# Editing a nanobody against 4a-hydroxytetrahydrobiopterin dehydratase

The starting design was a 118-residue nanobody (VHH) that sat across a helix and the neighbouring strands and loops of 4a-hydroxytetrahydrobiopterin dehydratase from Candidatus Amesbacteria. All structures and outcomes described here were computed predictions, and none was verified by measurement.

Target sequence: MVDDWKPEKGKLVRELILEDFDAAVKLVNRIAVIAGELDHHPDIRIYDYKKLRIELYSHKEKRVTEKDWELAQRIEELLQFNGGQVKA

Starting design: QVQLQESGGGLVQPGGSLRLSCAASGSDFRILFTGWYRQVPGKERELVATIFHGGDTFFADSARGRFTISRGNAKNTVYLQMNNLKPEDTAVYYCWSVPLGSKVGHTWGQGTQVTVSS

Computed backbone of the complex, before any changes:
Amino acid sequence: MVDDWKPEKGKLVRELILEDFDAAVKLVNRIAVIAGELDHHPDIRIYDYKKLRIELYSHKEKRVTEKDWELAQRIEELLQFNGGQVKA
Amino acid sequence: QVQLQESGGGLVQPGGSLRLSCAASGSDFRILFTGWYRQVPGKERELVATIFHGGDTFFADSARGRFTISRGNAKNTVYLQMNNLKPEDTAVYYCWSVPLGSKVGHTWGQGTQVTVSS
Repeated sequence: MVDDWKPEKGKLVRELILEDFDAAVKLVNRIAVIAGELDHHPDIRIYDYKKLRIELYSHKEKRVTEKDWELAQRIEELLQFNGGQVKA
Repeated sequence: QVQLQESGGGLVQPGGSLRLSCAASGSDFRILFTGWYRQVPGKERELVATIFHGGDTFFADSARGRFTISRGNAKNTVYLQMNNLKPEDTAVYYCWSVPLGSKVGHTWGQGTQVTVSS
């Protein structure tokens, strides 16, 4: 599993390695539902077969905004959805 | 649930410094982000600084170079060190966090007043 969210060039970035391409596409589709609910959309790239890069940034405001932080939270909760919570 | 308690606000002269503290308690959840917003009456709140779970930091342009944000390794506390304060920094400063697994999204503290006055 790739590390947590991190800042990169003024954006919020999350990188993942999934089981296969189909898993990556399925995850993108679930993220799309969240983005639609928030009316706020990430930049998403599937590459190298099963790698997924998510970038959050508010292009209209030209900065990271409250909507980006909220979207990051919702995406991360999706990633950790499978029952019991792991405490740090 | 995560509960946040700010401290360290007050009255300071221009050019002075203040250190704000945000203590998190009651957490059963991993915290993704912790940081500070500020709000001047009649204006929308603005981000000041954020510290990520992994320790990286993010600053608004207005804070870069004058403020730093850090975490106590053995403590549930995040600090905002504010140097070379200006009257324009006068605002209510809110600690906020983004926990994992919370249904309410962001968690906010009660706010602490910072007043920079000559």

Residues are numbered sequentially along each chain, without an antibody numbering scheme. The binder's F33, L47, T50, F52, F58 and W96 gathered around W69 on the target helix. CDR2 also covered the target's D4 to P7 stretch, while CDR3 lay against target Q73 and E76. In CDR1, R30 formed salt bridges with target D4 and E76.

## Step 1: P99L

P99L put leucine in place of a CDR3 proline that only grazed target Q73 and E77. The binder bearing P99L was predicted to engage the target far less tightly than the running best, the starting design. It had no reliable placement from which to read new contacts. Leucine may have been too bulky for a spot so close to the target helix.

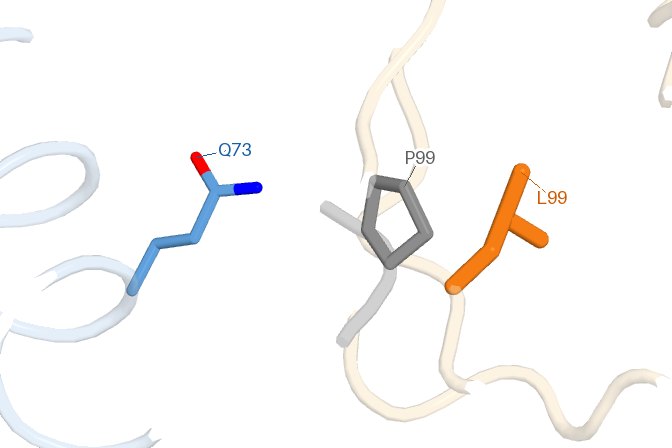
P99L laid onto the earlier pose near target Q73, with the old side chain gray, the new one orange and the target blue. Dashes in these pictures mark polar contacts in a single prediction; the discussion ignores those that don't recur across predictions.

## Step 2: F52Y

F52Y added a hydroxyl to the CDR2 ring that rested against target W5, K6, P7, L12 and W69. The variant was dropped, with much worse predicted binding. Its position on the target was uncertain. The ring's largely nonpolar surroundings probably offered a hydroxyl neither room nor a hydrogen-bond partner.

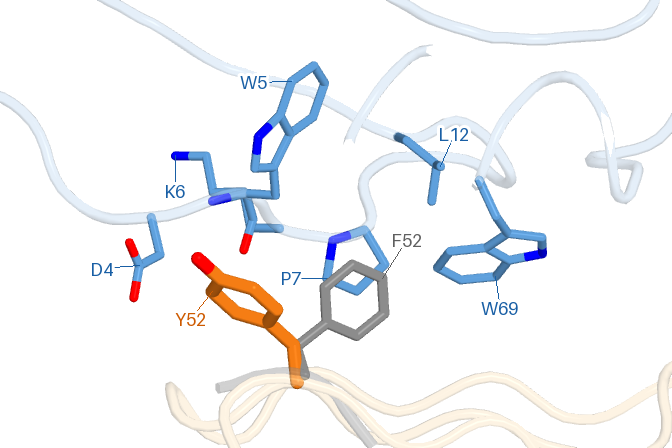
F52Y laid onto the earlier pose among target D4, W5, K6, P7, L12 and W69.

## Step 3: F33L

In CDR1, F33 lay against target W5, W69 and A72, and F33L exchanged its ring for a smaller, branched side chain. Placed in the running best, the edit shifted predicted binding very unfavorably. No dependable complex emerged. Leucine is also hydrophobic, so the result suggested that the target's tryptophans called for the size and flat face of a ring.

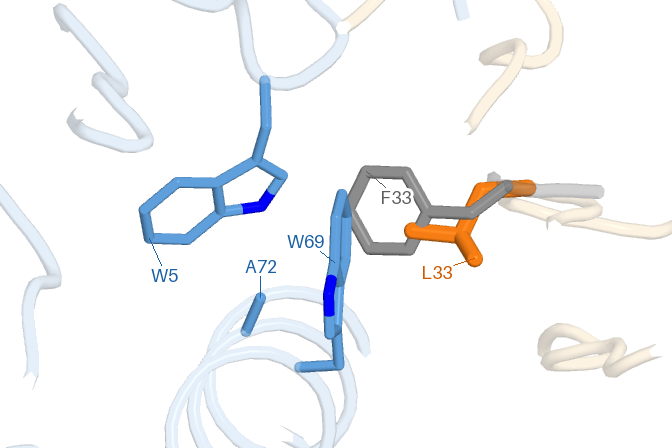
F33L beside target W5, W69 and A72.

## Step 4: T50N and S102T

This step combined T50N in CDR2, where threonine contacted target W69, with S102T in CDR3, where serine brushed target E77. The binder's modelled hold became far looser, and its placement was unresolved. A polar amide beside W69 was a plausible cause, but neither edit was tried alone, so the loss could not be assigned.

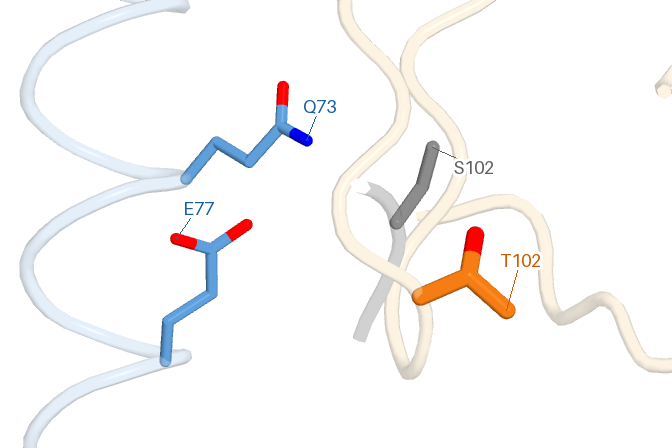
S102T near target Q73 and E77.

## Step 5: F33S

F33S put a small polar residue where the binder's ring had met target W5, W69 and A72. The binder bearing it was expected to engage the target much less tightly than the running best, and no trustworthy arrangement was found. As with leucine, the likely cost was the loss of a broad nonpolar surface against the tryptophans.

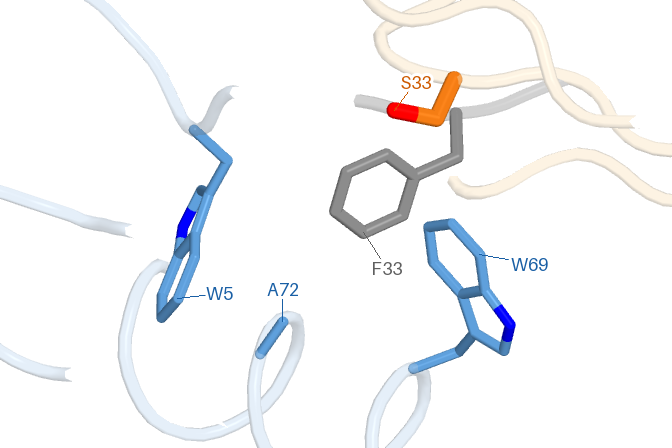
F33S overlaid on the earlier pose with target W5, W69 and A72.

## Step 6: W96Y

W96, at the base of CDR3, leaned on target W69, and W96Y gave it a smaller aromatic side chain. The variant was computed to bind far worse and was discarded. Its contacts could not be established. Tyrosine perhaps failed to fill the space of the larger indole, either against W69 or within the nanobody.

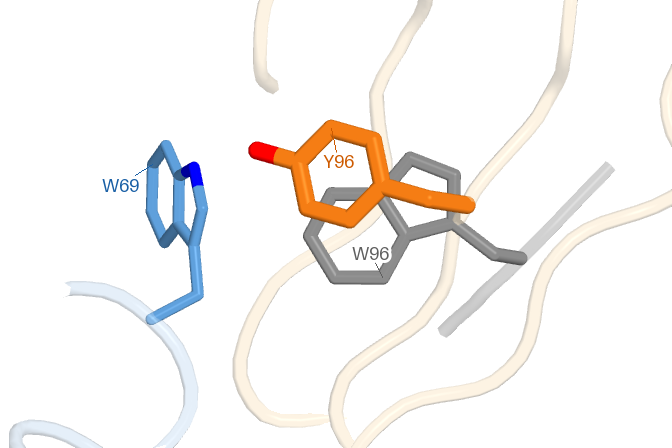
W96Y next to target W69.

## Step 7: L100N

L100N replaced a CDR3 leucine lying along target E76 with a polar residue of similar size. In the running best, it shifted predicted binding unfavorably, and the binder had no well-defined position. Glutamate has a nonpolar stem below its charge, which leucine probably covered better than asparagine could.

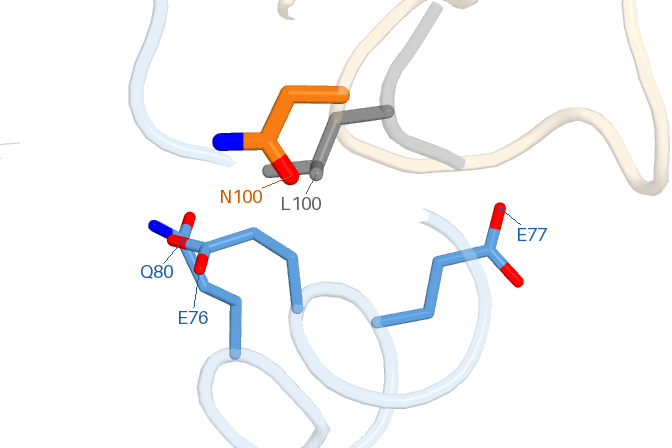
L100N laid onto the earlier pose beside target E76, E77 and Q80.

## Step 8: F52V

The edit F52V removed the CDR2 ring that reached target W5, K6, P7, L12 and W69. Its predicted effect was a looser hold. Valine made only glancing contact with W5, and binder H53 lost its hydrogen bond to target D4, although binder F58 gained contact with target P7. Valine seemed too short for the site. Together with the tyrosine result, this pointed to a close fit around phenylalanine.

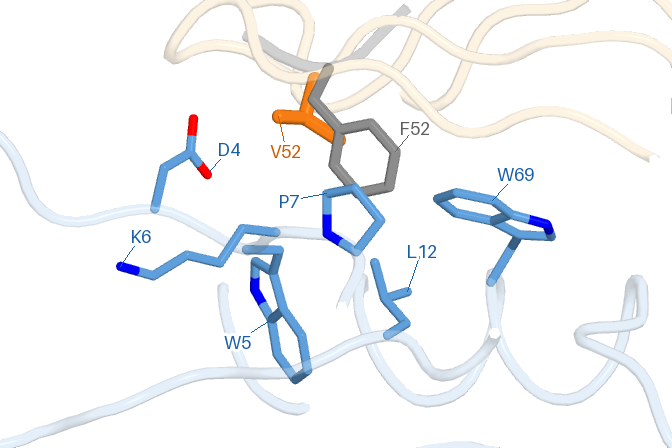
F52V among target D4, W5, K6, P7, L12 and W69.

## Step 9: P99Q

P99Q introduced a long polar side chain at the CDR3 proline that skimmed target Q73 and E77. The binder bearing P99Q was predicted to engage far less tightly than the running best, still the starting design. It could not be placed with any certainty. Glutamine and leucine differ in polarity yet fared alike, which suggested that size was the problem.

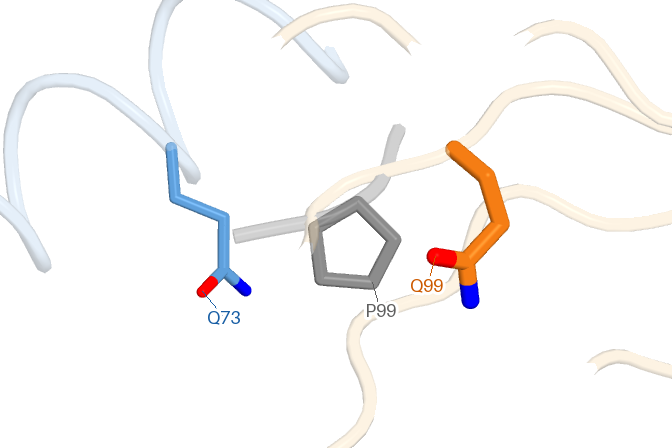
P99Q near target Q73.

## Step 10: P99A

P99A exchanged the same proline, with its faint contact to target Q73 and E77, for alanine. The variant was a keeper: it was predicted to bind better and became the running best.

The backbone of A99 formed a hydrogen bond with target Q73. Elsewhere, binder F58 gained contact with target P7, binder L100 with target E77, and binder H106 with target E66. Replacing proline frees a backbone NH and relaxes the loop's geometry. Alanine probably let CDR3 settle against the helix because it offered these changes without the bulk of leucine or glutamine.

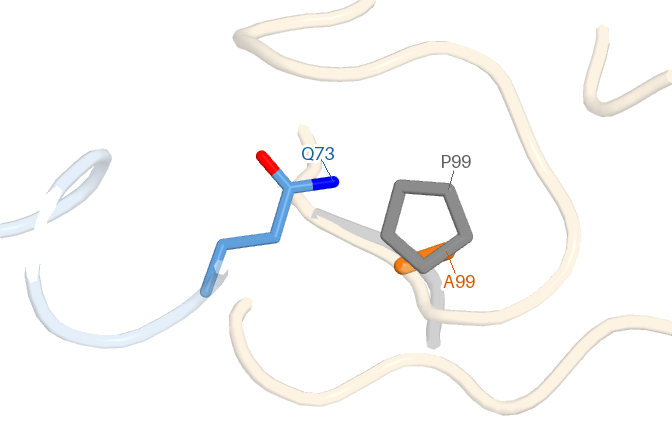
P99A near target Q73.

## Step 11: L100F

With P99A in place, binder L100 touched target E76, E77, Q80 and V86, and L100F enlarged it to an aromatic ring. Added to the running best, the edit shifted computed binding sharply for the worse, leaving no credible bound arrangement. Taken with the asparagine result, this suggested that the site suited leucine's shape as well as its nonpolar character.

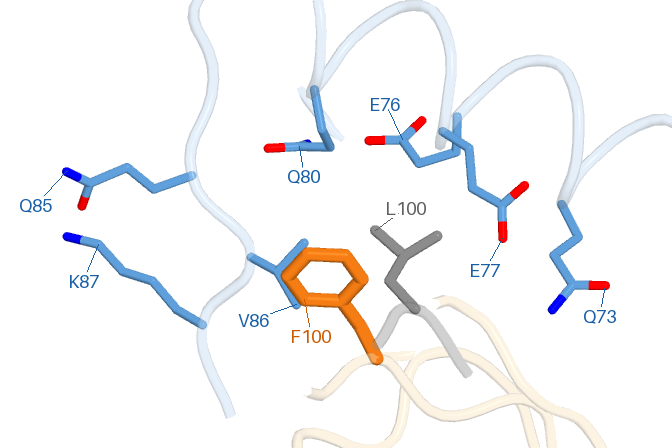
L100F overlaid on the earlier pose, with target residues including E76, E77, Q80 and V86.

## Step 12: G105A

G105A added a methyl group to a CDR3 glycine whose backbone hydrogen-bonded to target Q73. The predicted hold was much looser, and the new contacts were indeterminate. Glycine fits tight spaces and adopts backbone angles that strain other residues, and either property may have helped the loop reach Q73.

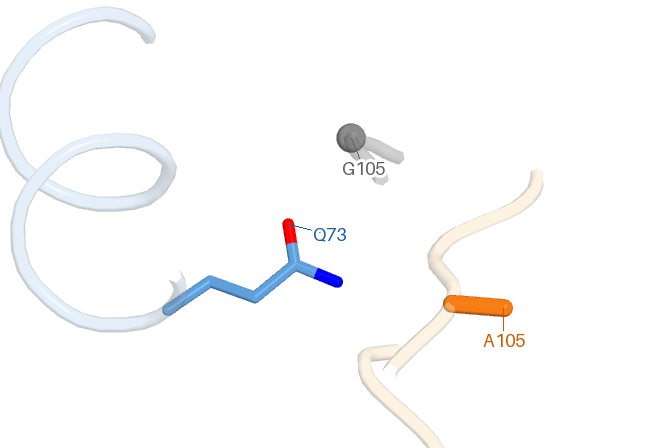
G105A laid onto the earlier pose beside target Q73.

## Step 13: G54E

In the running best, the backbone of G54 in CDR2 hydrogen-bonded to target D4, and G54E gave this position an acidic side chain. The binder bearing it was modelled as engaging the target far less tightly, with no settled position. Repulsion from D4 was a likely reason, though the loss of glycine's flexibility could also have mattered.

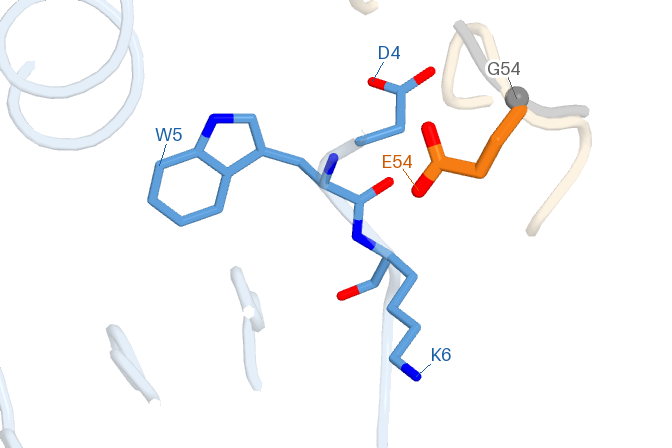
G54E laid onto the earlier pose near target D4, W5 and K6.

## Step 14: H53R and F58M

Both edits fell in CDR2. H53R replaced a histidine that touched and hydrogen-bonded to target D4, and F58M replaced a ring that lay on target P7, G10 and V64. The variant was predicted to bind better, so both edits joined P99A in the running best.

R53 stayed against D4 and formed salt bridges with target D4 and E76. M58 kept the ring's partners and also reached target W69. In exchange, binder R30 lost its salt bridge to D4, and binder L100 lost contact with target Q80. A long, positive arginine plausibly suited the acidic patch, and a flexible methionine may have fitted better beside W69. Neither edit was isolated, so the gain belonged to the pair.

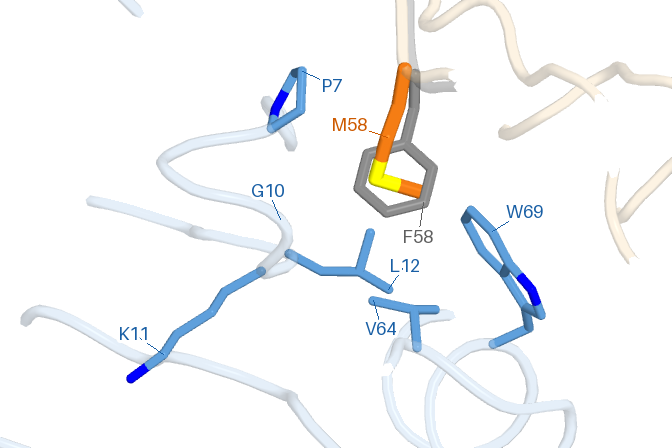
F58M among target P7, G10, K11, L12, V64 and W69.

## Step 15: L32R

L32R put a positive charge on the CDR1 position where leucine rested against target E76. Placed in the running best, it shifted expected binding very unfavorably.

R32 made no lasting contact with the target. Binder F33 lost contact with target A72, and binder R53 lost both its close packing against target D4 and its salt bridge to E76. The edit probably removed a useful nonpolar contact and crowded positive charge near the binder's R30 and R53. A nearby acid was no guarantee of a salt bridge.

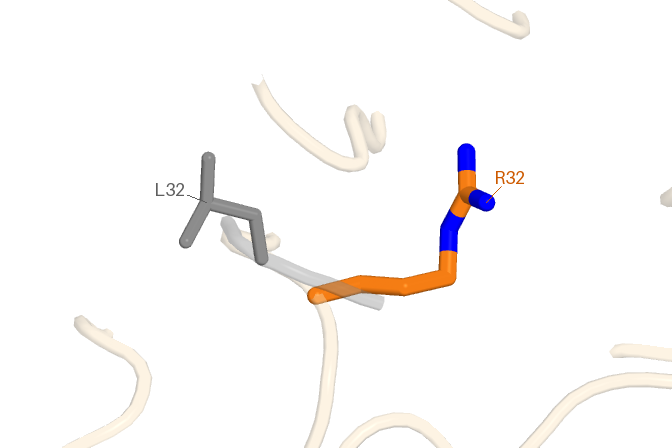
L32R with the old binder laid onto the new pose and no target residue near enough to draw.

## Step 16: H106V

H106V replaced a CDR3 histidine that contacted target E66 and W69 with a compact nonpolar residue. The binder's predicted hold tightened, and the edit was carried forward.

V106 touched W69 but no longer E66. Binder L47 gained contact with target W69, binder V104 with target E70, and binder W108 with target E66, while binder F52 lost its contact with W69. Valine may have suited the nonpolar surface of W69 and let nearby binder residues move closer to the helix.

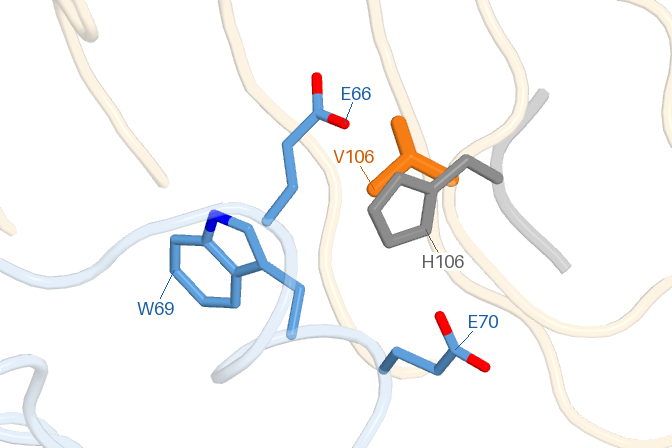
H106V beside target E66, W69 and E70.

## The design with H53R, F58M, P99A and H106V

The overall best design carried these four edits and was predicted to bind far better than the start.

Final design: QVQLQESGGGLVQPGGSLRLSCAASGSDFRILFTGWYRQVPGKERELVATIFRGGDTMFADSARGRFTISRGNAKNTVYLQMNNLKPEDTAVYYCWSVALGSKVGVTWGQGTQVTVSS

Its interface was modelled with confidence and extended beyond the CDRs. In the binder's framework, Y37 hydrogen-bonded to target W69, and E44 formed a salt bridge with target R63.

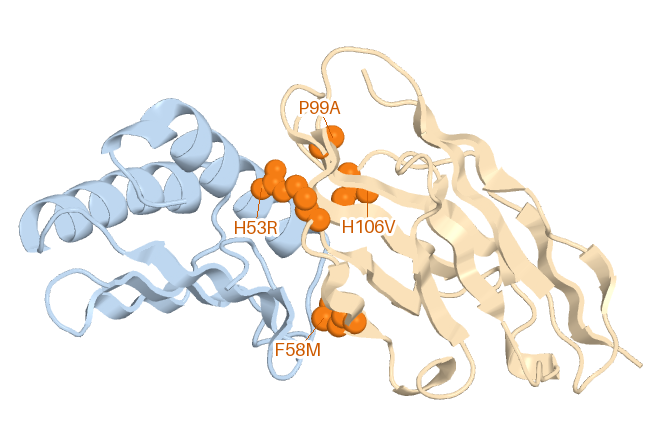
The whole final complex, with the target pale blue, the binder pale orange and the side chains that differ from the start as orange spheres.

## What this target wanted from a binder

The predictions favored a close-fitting, mostly nonpolar enclosure for target W69, supplied by binder F33, L47, T50, M58, W96 and V106, with F52 covering target W5 to P7 and L12. They favored phenylalanine at binder positions 33 and 52 and tryptophan at 96. Every smaller replacement tried at these positions fared worse, as did an added hydroxyl at 52. At 106, valine was preferred to histidine.

Along the target helix, the predictions favored a CDR3 whose backbone could hydrogen-bond to Q73, as A99, K103 and G105 did in the final design. That meant alanine at 99 and glycine at 105, with larger side chains best avoided. Leucines at binder positions 32 and 100 suited the surface around target E76 better than arginine at 32, or asparagine or phenylalanine at 100.

At the acidic patch of target D4 and E76, the predictions favored arginine at binder position 53, though it was tried only alongside methionine at 58. They disfavored replacing the neighbouring glycine at 54 with glutamate.